Design review: a minibinder against a bacterial ACT domain-containing protein

The target, a bacterial ACT domain-containing protein: MPILKQLSVFVQNQPGKIERLTSVLAENKINILAFNIASSGEYGVIKIIVDKPELAHKKYKEAGLTAYLSEVLGIVMKDKPGGLNDVAKIIAKNRLNVENAYVYVPKSRKNAMLIIDVRDIKAVKQNLEFEKKLKKR

The starting binder, 75 residues long: MNELVRRGEEFADKVLKGEEEFNEDDLEELAKEIEKYIEELEKSPDKSKDNKRVQQKLEELLVFVKDFARPLRNQ

Predicted structure:
């Protein structure tokens, strides 16, 4: 279960904000793998997975944007009916406190990844390593 | 203007400017105050236009506060 770095960019919702954010990435040859907008109304947080997260963070700060990196979970799922429900059962079984979730489908299209923002990523990382060791033997 | 909305907007403005150190416990308390007030508005028989506007604004601010606290904790 991979740990991914996610950018959180804090914005006041105005026309052209998404174009401005994506222009910073394009100018620096940074690929967007997934993104999600986690609000509506006047204030918002844009969450982005990119191929070069540290560079993106630096370039956003240089552009005067409030941006932070954080760790999130990736859970692989089959890209077919029932795939998300299988992952939802894993989430329930492990009692994960999910605060946000969105999907990333890589170019292969054989699998997708559910990207999950959890309350305490450090505690979740410990529990998942213990369960991996028990299952593997 | 609702005082909790004012406090929440002040916080959001500081975040958008990229300024100021933030205390994680203070942010958690602000989030709890906003959650409690939203619950009170939902239970209130007073469904005025002003109360609906305040609730909507607080719901927006709550998302902003909670999402900011998570990256701050991870520093």
């Amino acid at each position: 279960m991979p740990i991914l770095k996610q950018l959180s960019v804090f914005v006041q919702n105005q026309p052209g904000k998404i174009e401005r954010l994506t222009s910073v990435l394009a100018e620096n040859k940074i690929n967007i793998l997934a993104f999600n907008i986690a609000s509506s109304g006047e204030y918002g947080v844009i969450k982005i997975i990119v191929d070069k997260p540290e560079l993106a963070h630096k370039k956003y700060k240089e552009a005067g944007l409030t941006a932070y990196l954080s760790e999130v979970l990736g859970i692989v799922m089959k890209d077919k009916p029932g795939g998300l429900n299988d992952v939802a059962k894993i989430i329930a079984k492990n009692r994960l406190n999910v605060e946000n979730a969105y999907v990333y489908v890589p170019k292969s299209r054989k699998n997708a990844m559910l990207i999950i923002d959890v309350r305490d990523i450090k505690a979740v990382k410990q529990n998942l390593e213990f369960e991996k060791k028990l299952k593997k033997r | 203007m609702n005082e909790l909305v004012r406090r929440g907007e002040e916080f959001a403005d500081k975040v958008l400017k990229g300024e100021e150190e933030f205390n994680e416990d203070d942010l958690e308390e602000l989030a709890k105050e906003i959650e409690k007030y939203i619950e009170e508005l939902e239970k209130s028989p007073d469904k005025s236009k002003d109360n609906k506007r305040v609730q909507q604004k607080l719901e927006e601010l709550l998302v902003f506060v909670k999402d900011f606290a998570r990256p701050l904790r991870n520093q």

The site lay mainly on the target's β-strands, where F10, Y43, V45 and Y68 offered a nonpolar surface bordered by charged E42, K47, E99 and D117. The binder met it with its third helix and part of its first. All structures and binding changes here were computed by structure prediction, and none was measured. Each step was compared with the parent sequence, the best design up to that point.

Step 1 made F64W in the binder's third helix, where F64 lay against target F10, Y43 and G44. The substitution was expected to weaken the complex. The variant could not be placed reliably on the target, perhaps because the larger indole ring fitted poorly between the two aromatics.

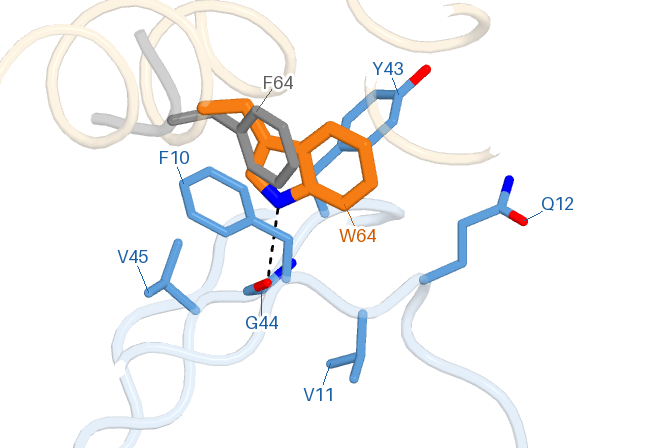
F64W near target F10, Y43 and G44, with the old side chain gray, the new one orange and target residues blue. Here and below, any dashes link polar atoms that lie close in one sampled model; the discussion ignores those that don't recur across predictions.

Step 2 tried D67Y, replacing an aspartate that touched target V45 and formed a salt bridge with target K47. The variant's predicted grip was looser than before. No dependable binding geometry emerged, but trading the acid for a bulky neutral ring would probably have left the lysine without its partner.

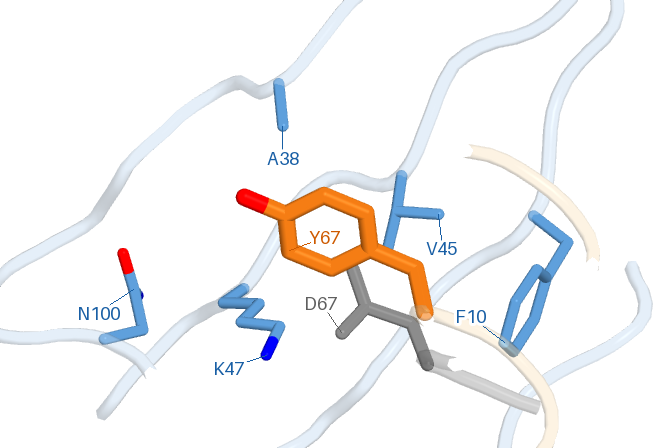
D67Y beside target V45 and K47.

Step 3 made F64Y, adding a hydroxyl to the ring that met target F10, Y43 and G44. Predicted binding went down. The binder's placement was again uncertain, though the hydroxyl may have been costly to bury or simply too long for the space.

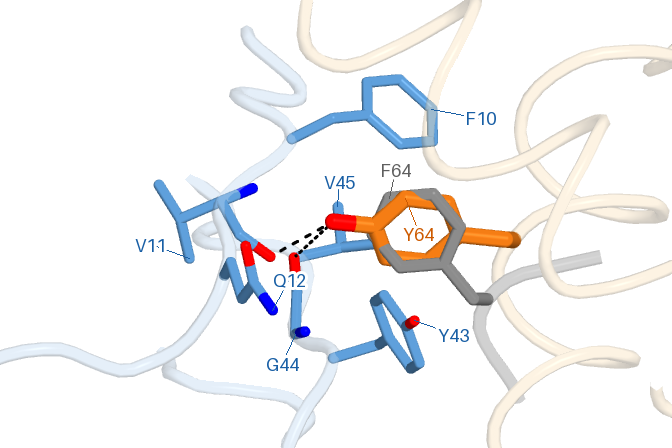
F64Y among target F10, Y43 and G44.

Step 4 combined L16F, F64Y and F68Q. Binder L16, in the first helix, had touched target V11, Q12 and Y43; F64 had met target F10, Y43 and G44; and F68 had rested on target F10 and Y68. Following these substitutions, the modelled complex showed severely impaired binding. There was no trustworthy structure to inspect. F64Y had already been unfavorable alone, and disturbing two more hydrophobic contacts plausibly compounded it.

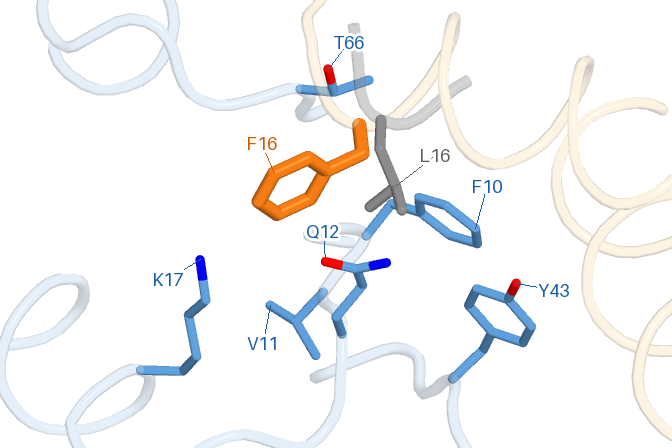
L16F near target V11, Q12 and Y43.

Step 5 introduced V63F at a third-helix position with no consistent target contact. Predicted binding improved greatly, and the variant became the parent sequence. The new ring spread across target A38, S39, S40, Y43 and V45, while binder E60 gained contact with target Y43 and binder F64 with target V45. The small side chains at target positions 38 to 40 probably left room for a broad ring to cover surface that valine could not reach.

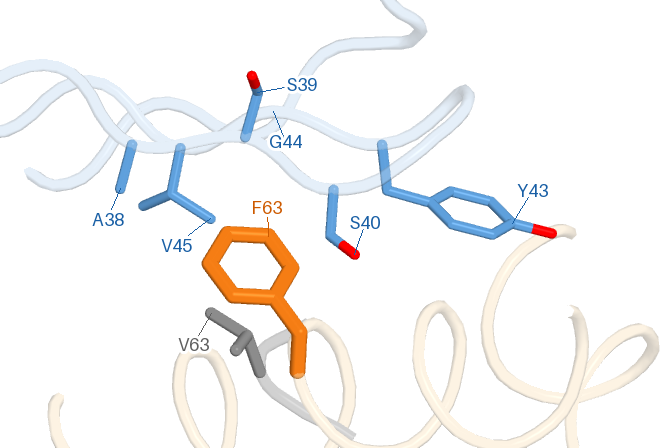
V63F with target A38, S39, S40, Y43 and V45.

Step 6 made F64A, removing the ring that now touched target F10, Y43 and V45. With it, the modelled binder appeared to bind far less tightly. Alanine kept only target Y43, and binder F63 lost target Y43 and V45. A few contacts formed elsewhere, but the methyl group likely left a gap in the middle of the interface.

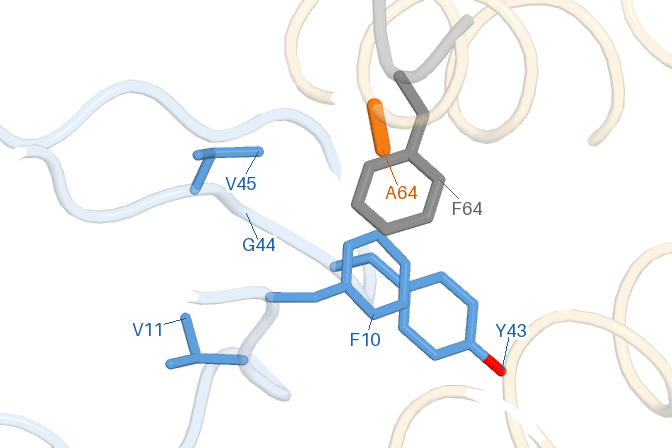
F64A facing target F10, Y43 and V45.

Step 7 made D67E, lengthening the acid that touched target V45 and paired with target K47. This was expected to strengthen the complex, and it was carried forward. Glutamate kept both interactions and binder F63 lost target Y43, so the contacts alone did not explain the gain. The extra methylene may have eased the reach to the lysine, and glutamate generally suits a helix better than aspartate.

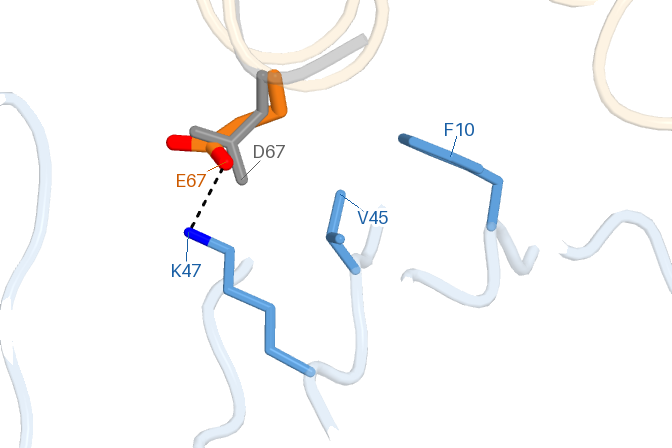
D67E alongside target F10, V45 and K47.

Step 8 tried F64W on the updated parent sequence, where F64 contacted target F10, Y43 and V45. The predicted grip was looser than the parent's. Tryptophan reached target F10, V11, Y43 and G44 and hydrogen-bonded to the G44 backbone, but gave up V45, and binder L16 lost target Y43. The bigger ring seemed to disturb neighboring packing more than its hydrogen bond repaid.

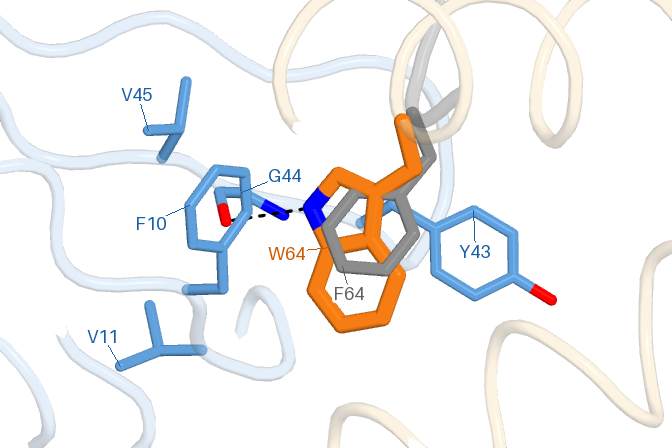
F64W with target F10, V11, Y43, G44 and V45.

Step 9 made F68M, replacing the binder ring that lay on target F10 and Y68. Predicted binding stayed about where it was, and the parent sequence was retained. Methionine touched the same two residues, with some reshuffling of contacts elsewhere. A flexible hydrophobic chain could apparently stand in for a ring here.

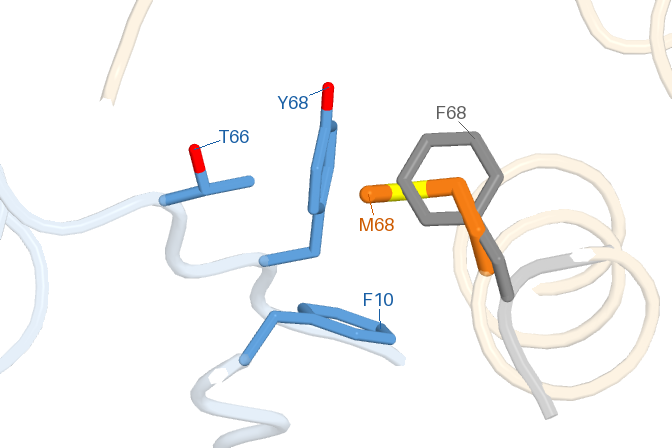
F68M next to target F10 and Y68.

Step 10 combined E59K, F64W and F68Y. Binder E59 had only grazed target S40, F64 had contacted target F10, Y43 and V45, and F68 had met target F10 and Y68. The resulting complex showed impaired binding in the prediction. Lysine remained marginal, and the new tyrosine added a hydrogen bond to target Y68. Tryptophan again lost target V45, and binder L16 again lost target Y43. Given step 8, F64W was the likeliest cause, though the other two were not tested separately.

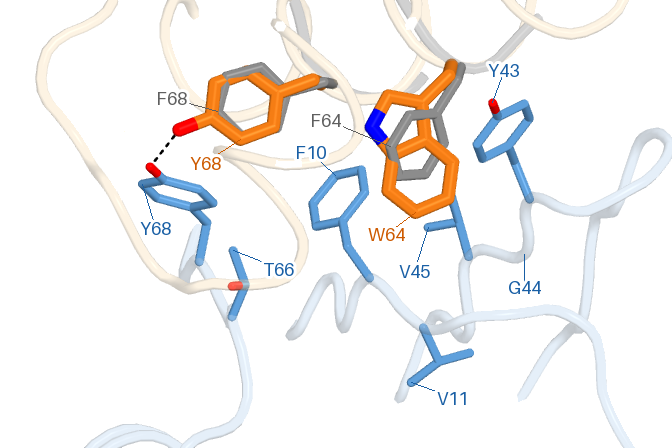
F64W and F68Y near target F10, Y43, V45 and Y68.

Step 11 combined E60M, E67D and R73K. Binder E60 had touched target S40, G41 and Y43, close to the like charge of target E42. Binder E67 had met target V45 and K47. Binder R73 had lain against target R119 and D120, hydrogen-bonding to the R119 backbone despite the nearby positive charge, and through its own backbone to target K122. Computed binding worsened sharply. No reliable arrangement was obtained. E67D undid an earlier gain, but the loss could not be apportioned among the three.

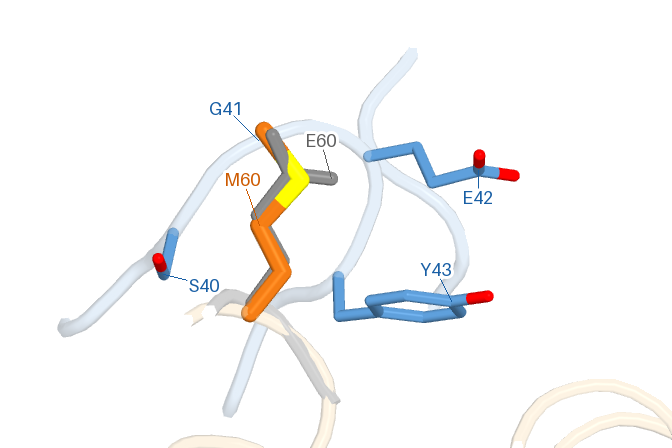
E60M, overlaid on the parent's pose, with target S40, G41, E42 and Y43.

Step 12 made F63I, exchanging the ring that covered target A38, S39, S40 and V45. In the prediction, the binder appeared to hold the target much less tightly. Isoleucine touched only target S40. Like the original valine, it was β-branched and probably too compact to span the patch, so hydrophobicity alone seemed insufficient.

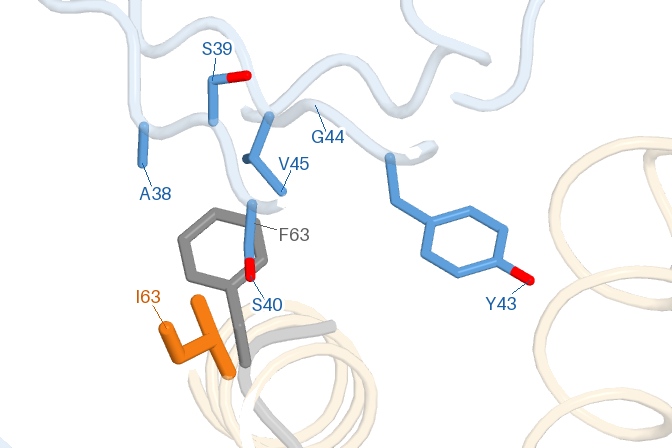
F63I opposite target A38, S39, S40 and V45.

Step 13 combined L61S, F63Y and F64V. Binder L61 had touched target Y43, F63 had covered target A38 to S40 and V45, and F64 had met target F10, Y43 and V45. Together they were expected to weaken the complex greatly. Serine made no lasting contact and valine lost target V45, whereas tyrosine still covered its patch and hydrogen-bonded to the target A38 backbone. Shrinking two side chains around target Y43 was a plausible cause, although no substitution was isolated.

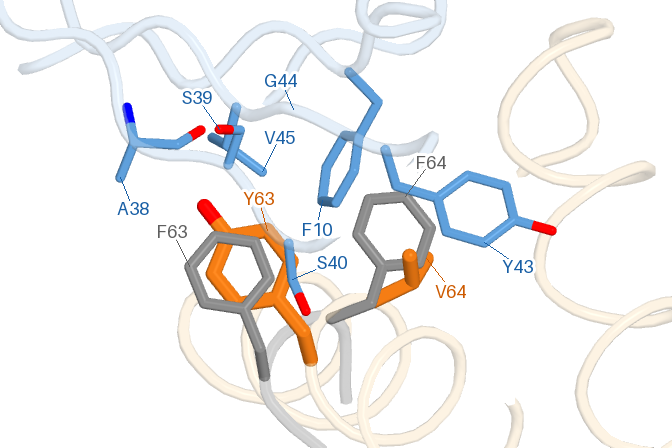
F63Y and F64V with target F10, A38, S39, S40, Y43 and V45.

Step 14 made E28D in the binder's second helix, shortening an acid that formed a salt bridge with target R119. The variant's predicted grip was far looser. Aspartate had no steady partner, binder F63 and F64 both lost target V45, and binder P71 lost target S8. These distant changes suggested a shift in how the binder sat, but the contacts did not explain why so small a substitution cost so much.

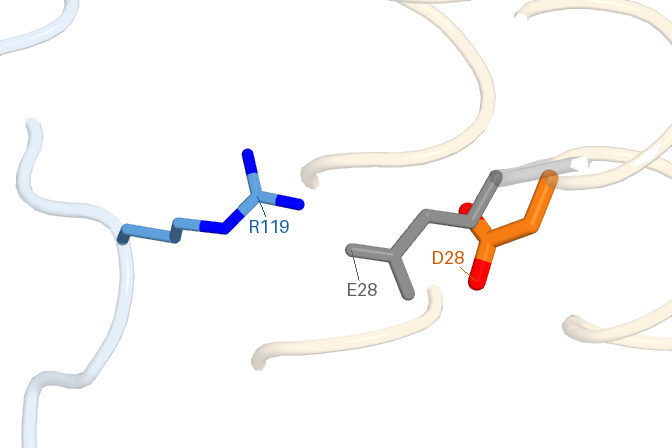
E28D and target R119.

Step 15 combined L61Y, F68Y and P71V. Binder L61 had touched target Y43, F68 had met target F10 and Y68, and P71 had rested on target S8 and F10. Predicted binding went up, and all three were carried forward. Binder Y61 stayed on target Y43, binder Y68 kept both partners and hydrogen-bonded to target Y68, and binder V71 lay against target F10 and Y68. Binder E67 also reached target F10. The added hydrogen bond and the removal of a proline from the helix may both have helped, but the credit belonged to the set.

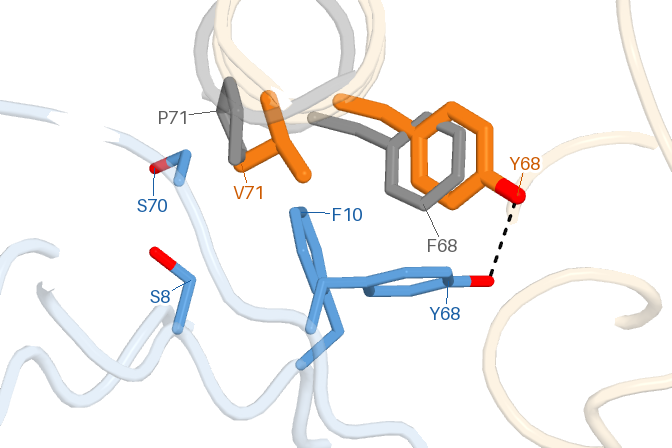
P71V and F68Y near target S8, F10 and Y68.

Step 16 made E28N, replacing the binder's acidic partner for target R119 with a neutral amide. Following this substitution, the modelled complex showed essentially unchanged binding, and the parent sequence stayed. Asparagine made no steady contact, and binder R73 no longer packed against target R119. The salt bridge was thus apparently dispensable in this background, making its loss a doubtful explanation for step 14.

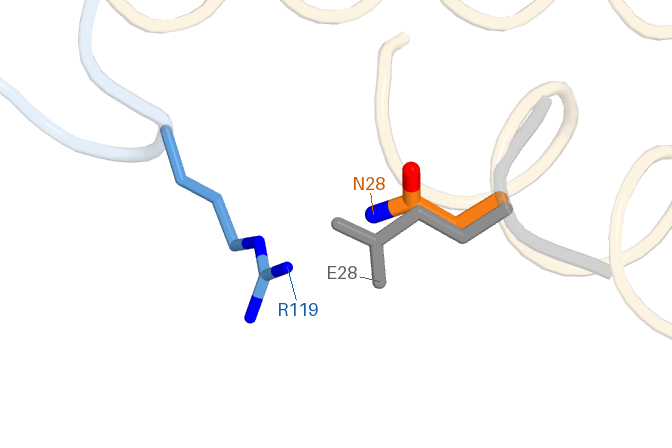
E28N and target R119.

The best design came from step 15 and carried L61Y, V63F, D67E, F68Y and P71V. It had a confidently modelled interface and was predicted to bind far better than the starting binder.

Its sequence: MNELVRRGEEFADKVLKGEEEFNEDDLEELAKEIEKYIEELEKSPDKSKDNKRVQQKLEEYLFFVKEYARVLRNQ

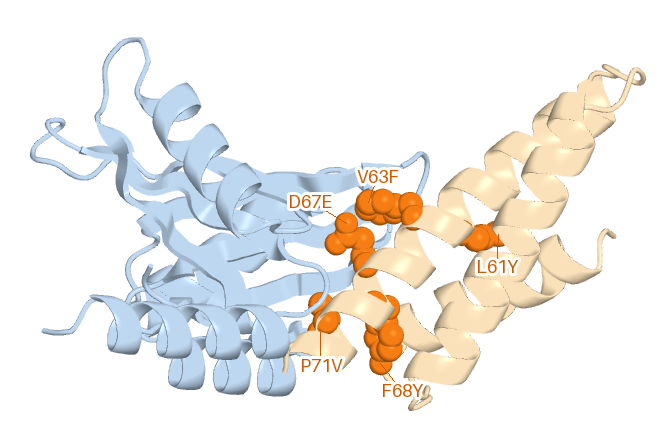
The final complex, with the target pale blue, the binder pale orange and side chains that differ from the start as orange spheres.

For this target, the predictions favored an interface centered on two phenylalanines in the binder's third helix. Position 63 needed a broad ring over target A38 to S40 and V45, where valine and isoleucine fell short. Position 64 was best left as phenylalanine against target F10 and Y43, since larger, smaller and hydroxyl-bearing replacements all fared worse. At binder position 67, glutamate facing target K47 was preferred to aspartate, and aspartate to tyrosine. Binder position 68 was more tolerant, accepting methionine alone and tyrosine as part of a favorable set with binder Y61 and V71.

Around this core, the final model retained binder A12, V15 and L16 on the target's nonpolar surface, binder R70 paired with target E99 and D117, and binder R73 and N74 hydrogen-bonded near target R119, though none was tested alone. The predictions argued against resizing binder F64, putting a compact branched residue at 63, removing the acid at 67 and, for reasons that remained unclear, placing aspartate at 28.